# Fitting a minibinder to acetolactate synthase

This site on acetolactate synthase from Parvularcula poses a mixed chemical problem. A helix displays greasy and charged side chains close together, a neighbouring strand offers backbone hydrogen bonds, and the C-terminal tail mingles hydrophobic residues with polar ones.

The target sequence: MSIETLNIETDNVNGTLRRIWTVIEQRGWFVRCLLVEESGDGAKTWVQVSPYGERKIETLRRQIERLVNVRSVKLEQRSRVRPSMFKEIPHTEVVL

The starting minibinder, 94 residues long: MSLTLRIYQLDEYKLFLEVQSEDKNVSAKDVFFVIFDNLREIVKKVIKELGPKGSYAIAFWYDDSGNIKIFVDTSDPEVAKEIEKRIKEKFLKQ

Backbone model:
Amino acid sequence: MSIETLNIETDNVNGTLRRIWTVIEQRGWFVRCLLVEESGDGAKTWVQVSPYGERKIETLRRQIERLVNVRSVKLEQRSRVRPSMFKEIPHTEVVL
Amino acid sequence: MSLTLRIYQLDEYKLFLEVQSEDKNVSAKDVFFVIFDNLREIVKKVIKELGPKGSYAIAFWYDDSGNIKIFVDTSDPEVAKEIEKRIKEKFLKQ
Repeated sequence: MSIETLNIETDNVNGTLRRIWTVIEQRGWFVRCLLVEESGDGAKTWVQVSPYGERKIETLRRQIERLVNVRSVKLEQRSRVRPSMFKEIPHTEVVL
Repeated sequence: MSLTLRIYQLDEYKLFLEVQSEDKNVSAKDVFFVIFDNLREIVKKVIKELGPKGSYAIAFWYDDSGNIKIFVDTSDPEVAKEIEKRIKEKFLKQ
């Protein structure tokens, strides 16, 4: 069981993240966690994935890299996707 | 769909949201994209209408336990207030 982290840069265009997630699943991986940061003209996604069975992360990286609106896909050795920005929260609860 | 949405105003520029789904028939991925698509649309529409005075950022966190957290950082308290208003209207509609 392996855990791999991809750092993906994209245009800020609707549907791009859903396409990336779909490719991950179609190629035999599942998303363990992700962080998407969108600002201005682009988006950065850190996605942690694990394979079902035996699969090579470089193959997945290349498959994502060729998608429209994807600017780059880099393999990271360690995940830095644990944000510390969610501390000190004043509370307002909304139930739907 | 049954969602619990918690909204926190971290300061006059910043919102933080926590989302949980109690609907067993909807996958965590589907819940994430419902929230992701709707929130992105609200933020972009408010910024287009009110005009940002500076930069903005939105961050989405998801994990395989189905936890969804969103952070919105605007540079304009009127933008932040309007975003919060529209989120409540979208998700409290009865």

All structures and outcomes here are computed predictions, and none has been measured. Each design makes one replacement in the template, meaning the best design so far.

## Design 1: Y62K

Basically, Y62K pushes predicted binding downward. Tyr62, on the binder's third strand, rests against target Trp21 and Val31 and shares a backbone hydrogen bond with Leu34. Lysine gives all this up and only grazes target Arg32, suggesting that the ring helps seat the strand. Tyrosine stays.

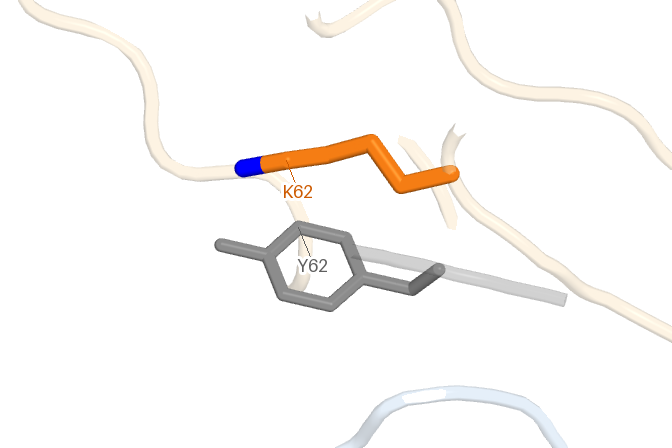
Y62K with the old binder laid onto the new pose, old side chain gray and new orange; target residues, blue in close-ups, are too distant to appear here. Throughout, dashed lines are the polar contacts of just the one model drawn; a bond that most other predictions lack is treated as absent in the text.

## Design 2: F36I

When you put F36I into the binder, modelled affinity holds. Phe36, on the binder's first helix, lies against target Leu17 and Val36, whereas isoleucine hardly reaches Leu17. The binder shifts, and new contacts, including its Phe60 against target Glu38, may offset the losses. The template is unchanged.

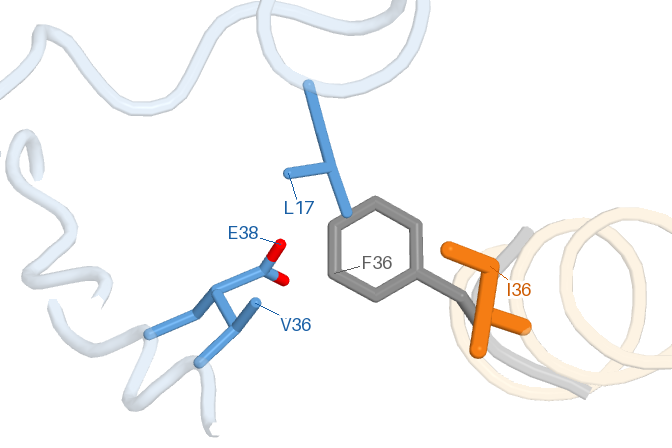
F36I beside target Leu17, Val36 and Glu38.

## Design 3: F60V

The predicted affinity conferred by F60V trails the template's by a wide margin. In the binder's third strand, Phe60 pairs its backbone with target Val36; with valine, the pose moves and the partner becomes Leu34. The ring may support the strand's alignment, and it is retained.

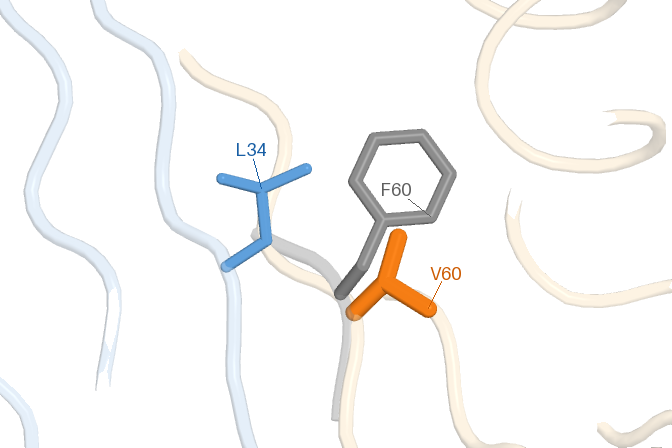
F60V with target Leu34, the old binder overlaid on the new pose.

## Design 4: L10E

The L10E variant's affinity is expected to sink below the template's. Leu10, on the binder's first strand, leans on Ile89 in the target's tail, which glutamate only brushes. A carboxylate is presumably a poor partner for that hydrocarbon, and leucine stays.

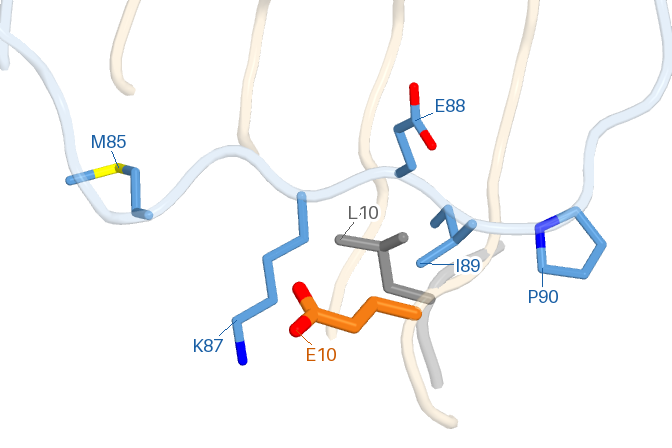
L10E near target Met85, Lys87, Glu88, Ile89 and Pro90.

## Design 5: F32E

Against this target, F32E is modelled as a far worse binder than the template and is dropped. Phe32, on the binder's first helix, covers target Leu17 and Trp21. Glutamate keeps just a glancing contact with Trp21, the pose shifts, and binder Arg40 loses its hydrogen bonds to target Asn12 and Asn14. The likely cost is placing a charge against a hydrophobic patch.

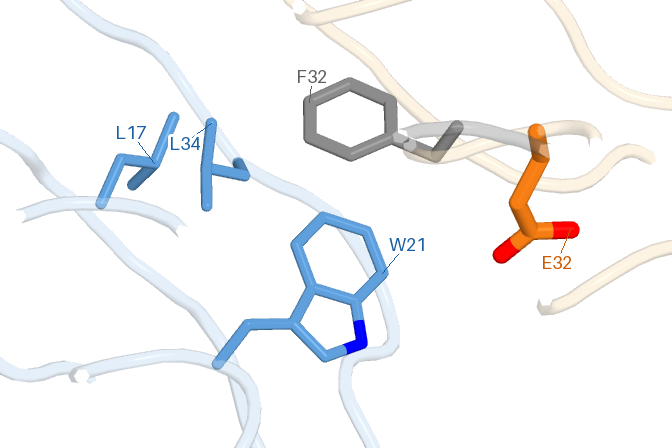
F32E with target Leu17, Trp21 and Leu34.

## Design 6: A57S

A57S pushes predicted binding upward. On the binder's third strand, alanine skims target Glu38, and serine skims Ser39 as well. That alone explains little, so the benefit may lie elsewhere: binder Leu10, Phe36 and Ala59 gain contacts with target Pro90, Glu38 and Glu37, respectively, although binder Leu92 leaves target Val94. This design becomes the template.

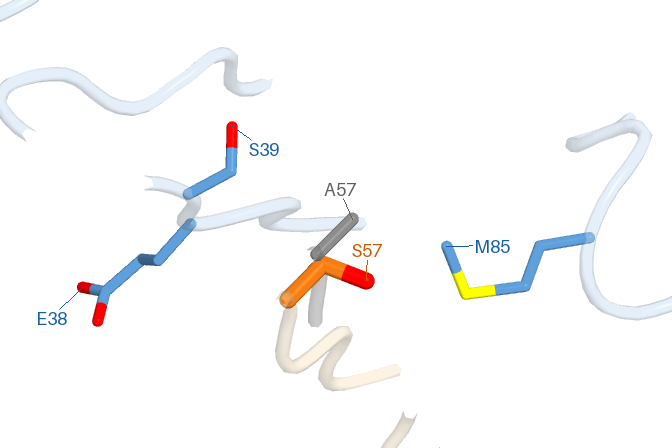
A57S near target Glu38, Ser39 and Met85.

## Design 7: K29Y

When you put K29Y into the binder, computed affinity falls sharply. Lys29, on the binder's first helix, lies along target Trp21 and forms a salt bridge with Glu25. Tyrosine still meets Trp21 but cannot supply the charge, which probably accounts for much of the loss. Lysine stays.

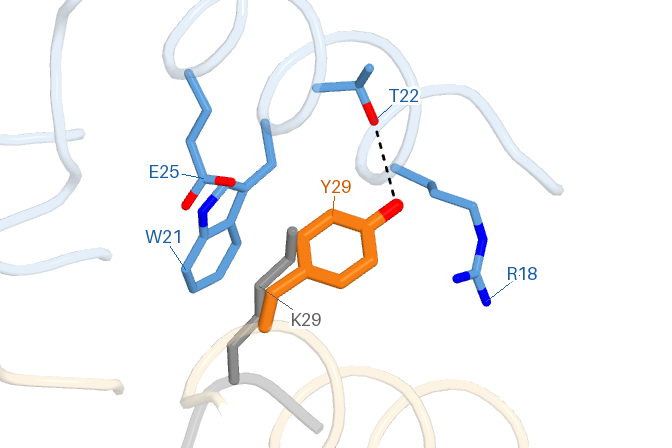
K29Y facing target Arg18, Trp21, Thr22 and Glu25.

## Design 8: R6Y

The predicted affinity conferred by R6Y roughly equals the template's. Arg6, on the binder's first strand, now only grazes target Glu93 and Val94. Tyrosine settles against target His91, Thr92 and Glu93, yet the added contact brings no evident benefit and is not carried forward.

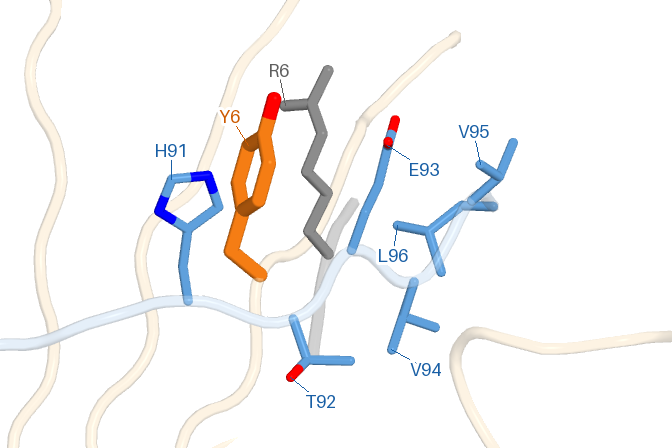
R6Y along the target stretch from His91 to Leu96.

## Design 9: F33Y

The F33Y variant's modelled affinity sinks below the template's. Phe33, on the binder's first helix, sits against target Leu17, Arg18 and Trp21. Tyrosine preserves these contacts and adds hydrogen bonds to the backbone of Leu17 and Arg18, while binder Leu10 loses target Pro90. Perhaps the new bonds do not repay stripping water from the hydroxyl. Phenylalanine stays.

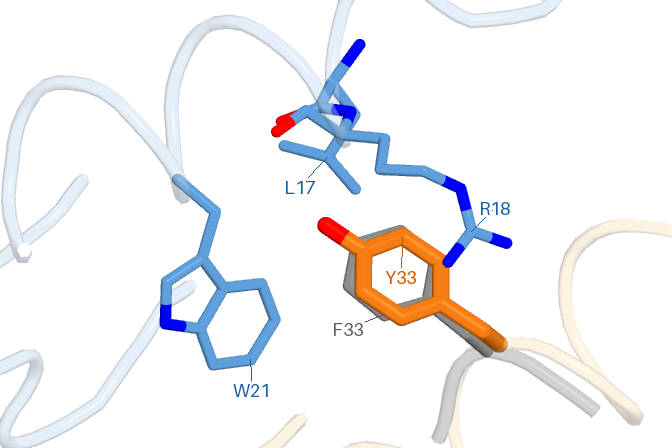
F33Y against target Leu17, Arg18 and Trp21.

## Design 10: R6M

The R6M variant is predicted to be about as good a binder as the template. Methionine trades arginine's faint contacts with target Glu93 and Val94 for nothing persistent. Together with R6Y, this suggests that the side chain here contributes little. Arginine remains.

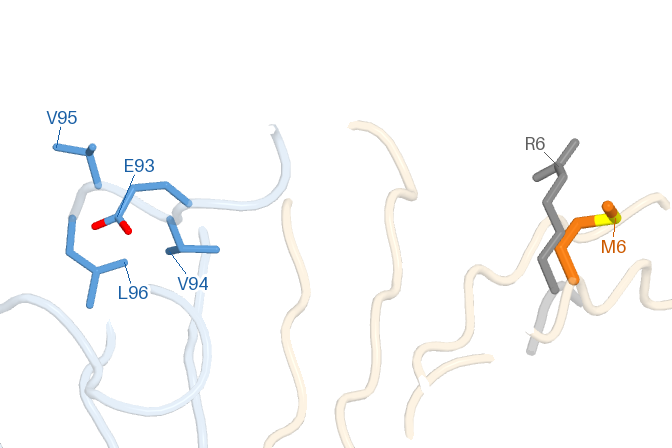
R6M near target Glu93, Val94, Val95 and Leu96.

## Design 11: A59E

Basically, A59E drives computed binding steeply downward. Ala59, on the binder's third strand, fits against target Glu37 and Met85. Glutamate loses both and merely brushes target Ile89 in a shifted pose. Crowding and repulsion from Glu37 are both plausible causes, and alanine is kept.

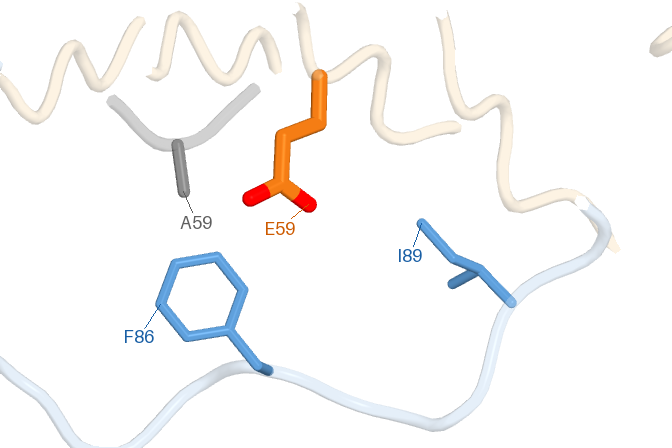
A59E with target Phe86 and Ile89, the old binder overlaid on the new pose.

## Design 12: F16Y

With F16Y in the binder, predicted affinity holds. Phe16, on the binder's second strand, contacts Phe86 and Ile89 in the target's tail. Tyrosine retains only Phe86, but that aromatic contact appears sufficient. The template is unchanged.

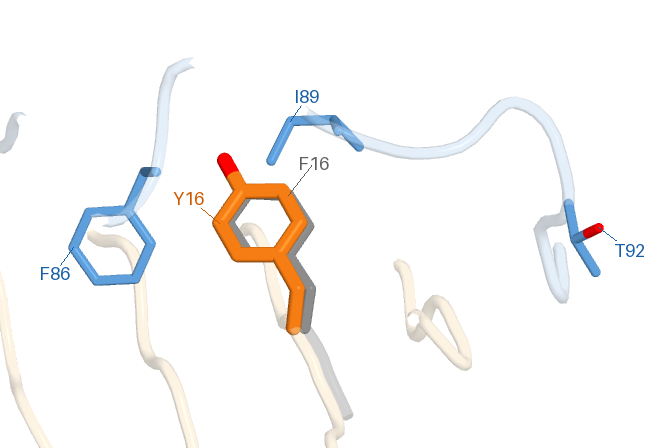
F16Y beside target Phe86, Ile89 and Thr92.

## Design 13: F16V

The modelled affinity conferred by F16V trails the template's. Valine holds neither target Phe86 nor Ile89, the binder moves, and its Ile58 loses a backbone hydrogen bond to target Glu38. Since tyrosine is tolerated, this position seems to need a ring's reach. Phenylalanine stays.

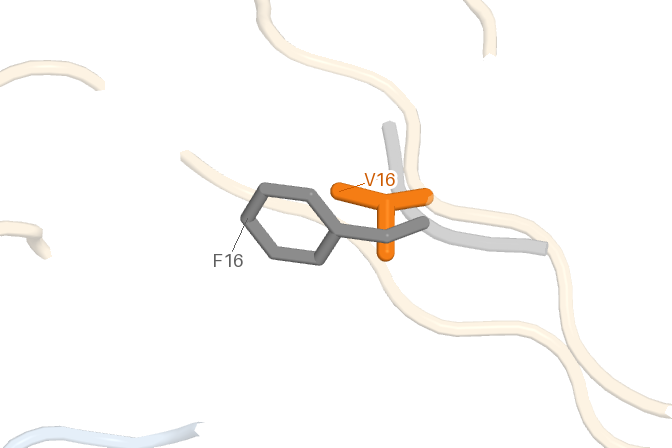
F16V with the old binder overlaid on the new pose and no target residue near enough to draw.

## Design 14: F36Y

The F36Y variant's affinity is predicted to rise above the template's. Phe36, on the binder's first helix, now rests on target Leu17 and Glu38; tyrosine keeps both and adds a hydrogen bond to Glu38. Isoleucine only broke even on the earlier template, so the hydroxyl plausibly makes the difference, perhaps helped by new packing of binder Tyr56 and Phe60 against target Ser39 and Val36. This design becomes the template.

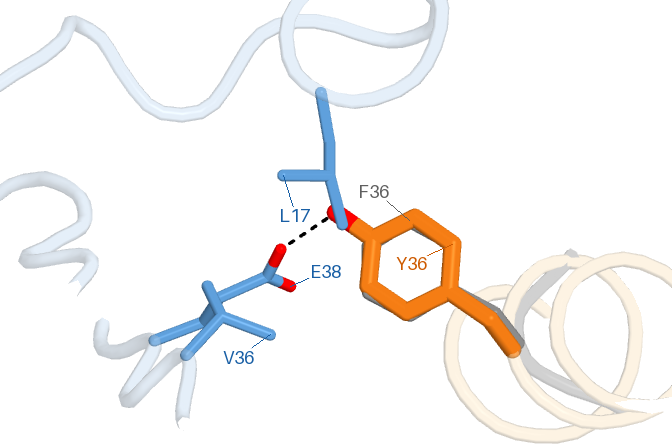
F36Y with target Leu17, Val36 and Glu38.

## Design 15: F71L

The F71L variant is computed to bind about as well as the template. Phe71, on the binder's fourth strand, touches target Met85, and leucine reaches both Met85 and Phe86. Either hydrophobic shape seems adequate, and the template keeps phenylalanine.

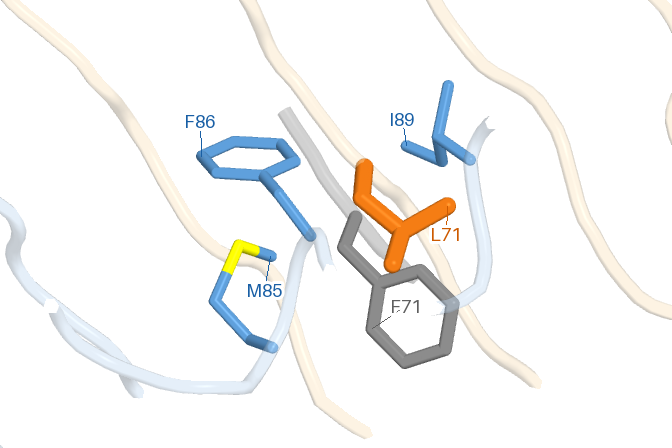
F71L beside target Met85, Phe86 and Ile89.

## Design 16: F33Q

F33Q pushes predicted binding downward. Where binder Phe33 spans Leu17, Arg18 and Trp21 on the target's helix, glutamine holds only Arg18. As with F33Y, the patch appears to prefer a wholly nonpolar ring, which stays.

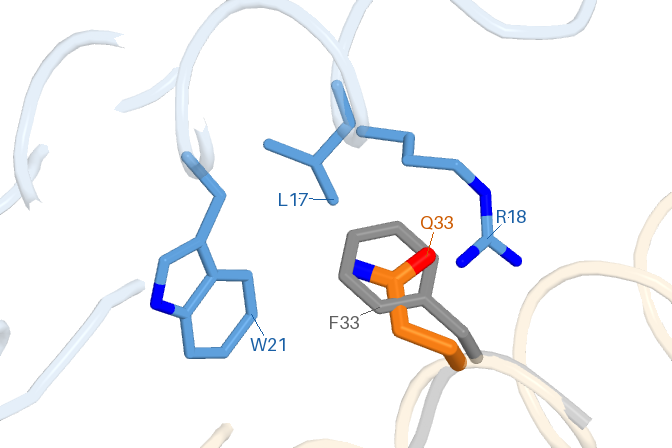
F33Q facing target Leu17, Arg18 and Trp21.

## Design 17: L5T

When you put L5T into the binder, expected affinity stays about level. Leu5, on the binder's first strand, scarcely reaches target Leu96 in this template, and threonine has no lasting partner. There is apparently little to lose here, and the template is unchanged.

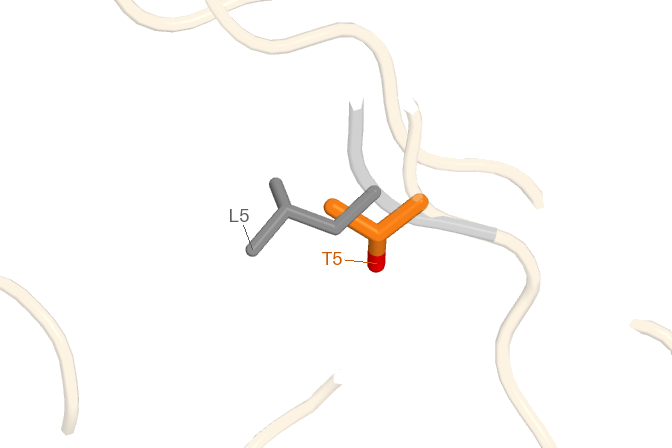
L5T, with no target residue close enough to show.

## Design 18: I7R

The computed affinity conferred by I7R trails the template's. Ile7, on the binder's first strand, only skims target Thr92, and arginine makes no stable contact. Binder Tyr56 also loses target Ser39, but these small changes do not clearly explain the drop. Isoleucine stays.

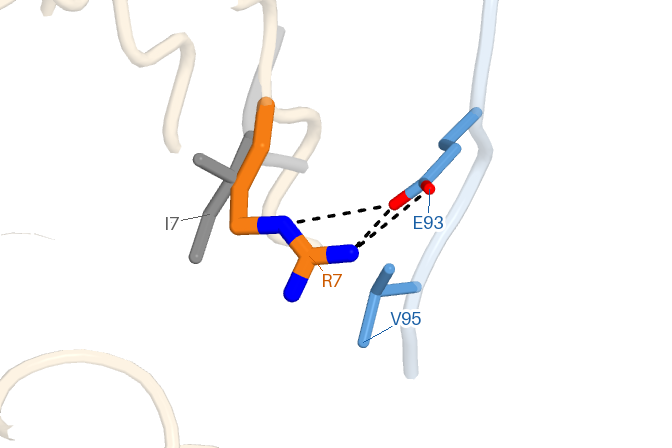
I7R near target Glu93 and Val95.

## What this target wants

The best design is A57S+F36Y, predicted to bind far better than the start, with a confidently modelled interface.

Its sequence: MSLTLRIYQLDEYKLFLEVQSEDKNVSAKDVFFVIYDNLREIVKKVIKELGPKGSYSIAFWYDDSGNIKIFVDTSDPEVAKEIEKRIKEKFLKQ

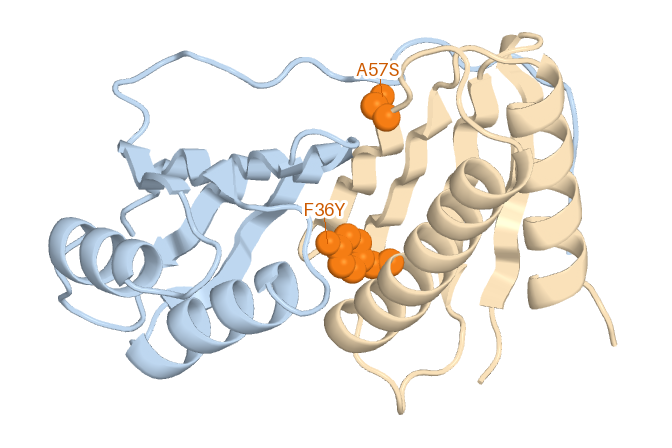
The whole final complex, target pale blue and binder pale orange, with the A57S and F36Y side chains as orange spheres.

On the binder's first helix, the predictions favor nonpolar rings at 32 and 33 over target Leu17 and Trp21, lysine at 29 for target Glu25, and tyrosine at 36 for target Glu38. Binder Asp37 and Arg40 add salt bridges to target Arg18 and Glu38, though neither is varied here.

The binder's third strand pairs with the target's backbone and does best with serine at 57, a small alanine at 59, and rings at 60 and 62. Facing the target's tail, the models favor an aromatic residue at binder position 16 and hydrophobic ones at 10 and 71, while 5 and 6 are more forgiving.

The predictions argue against charges at binder positions 7, 10, 32, 59 and 62, against shrinking 16 or 60 to valine, and against removing the charge at 29. A hydroxyl has to suit its surroundings: it is favored at 36, where it meets a glutamate, and disfavored at 33, despite the hydrogen bonds it makes there.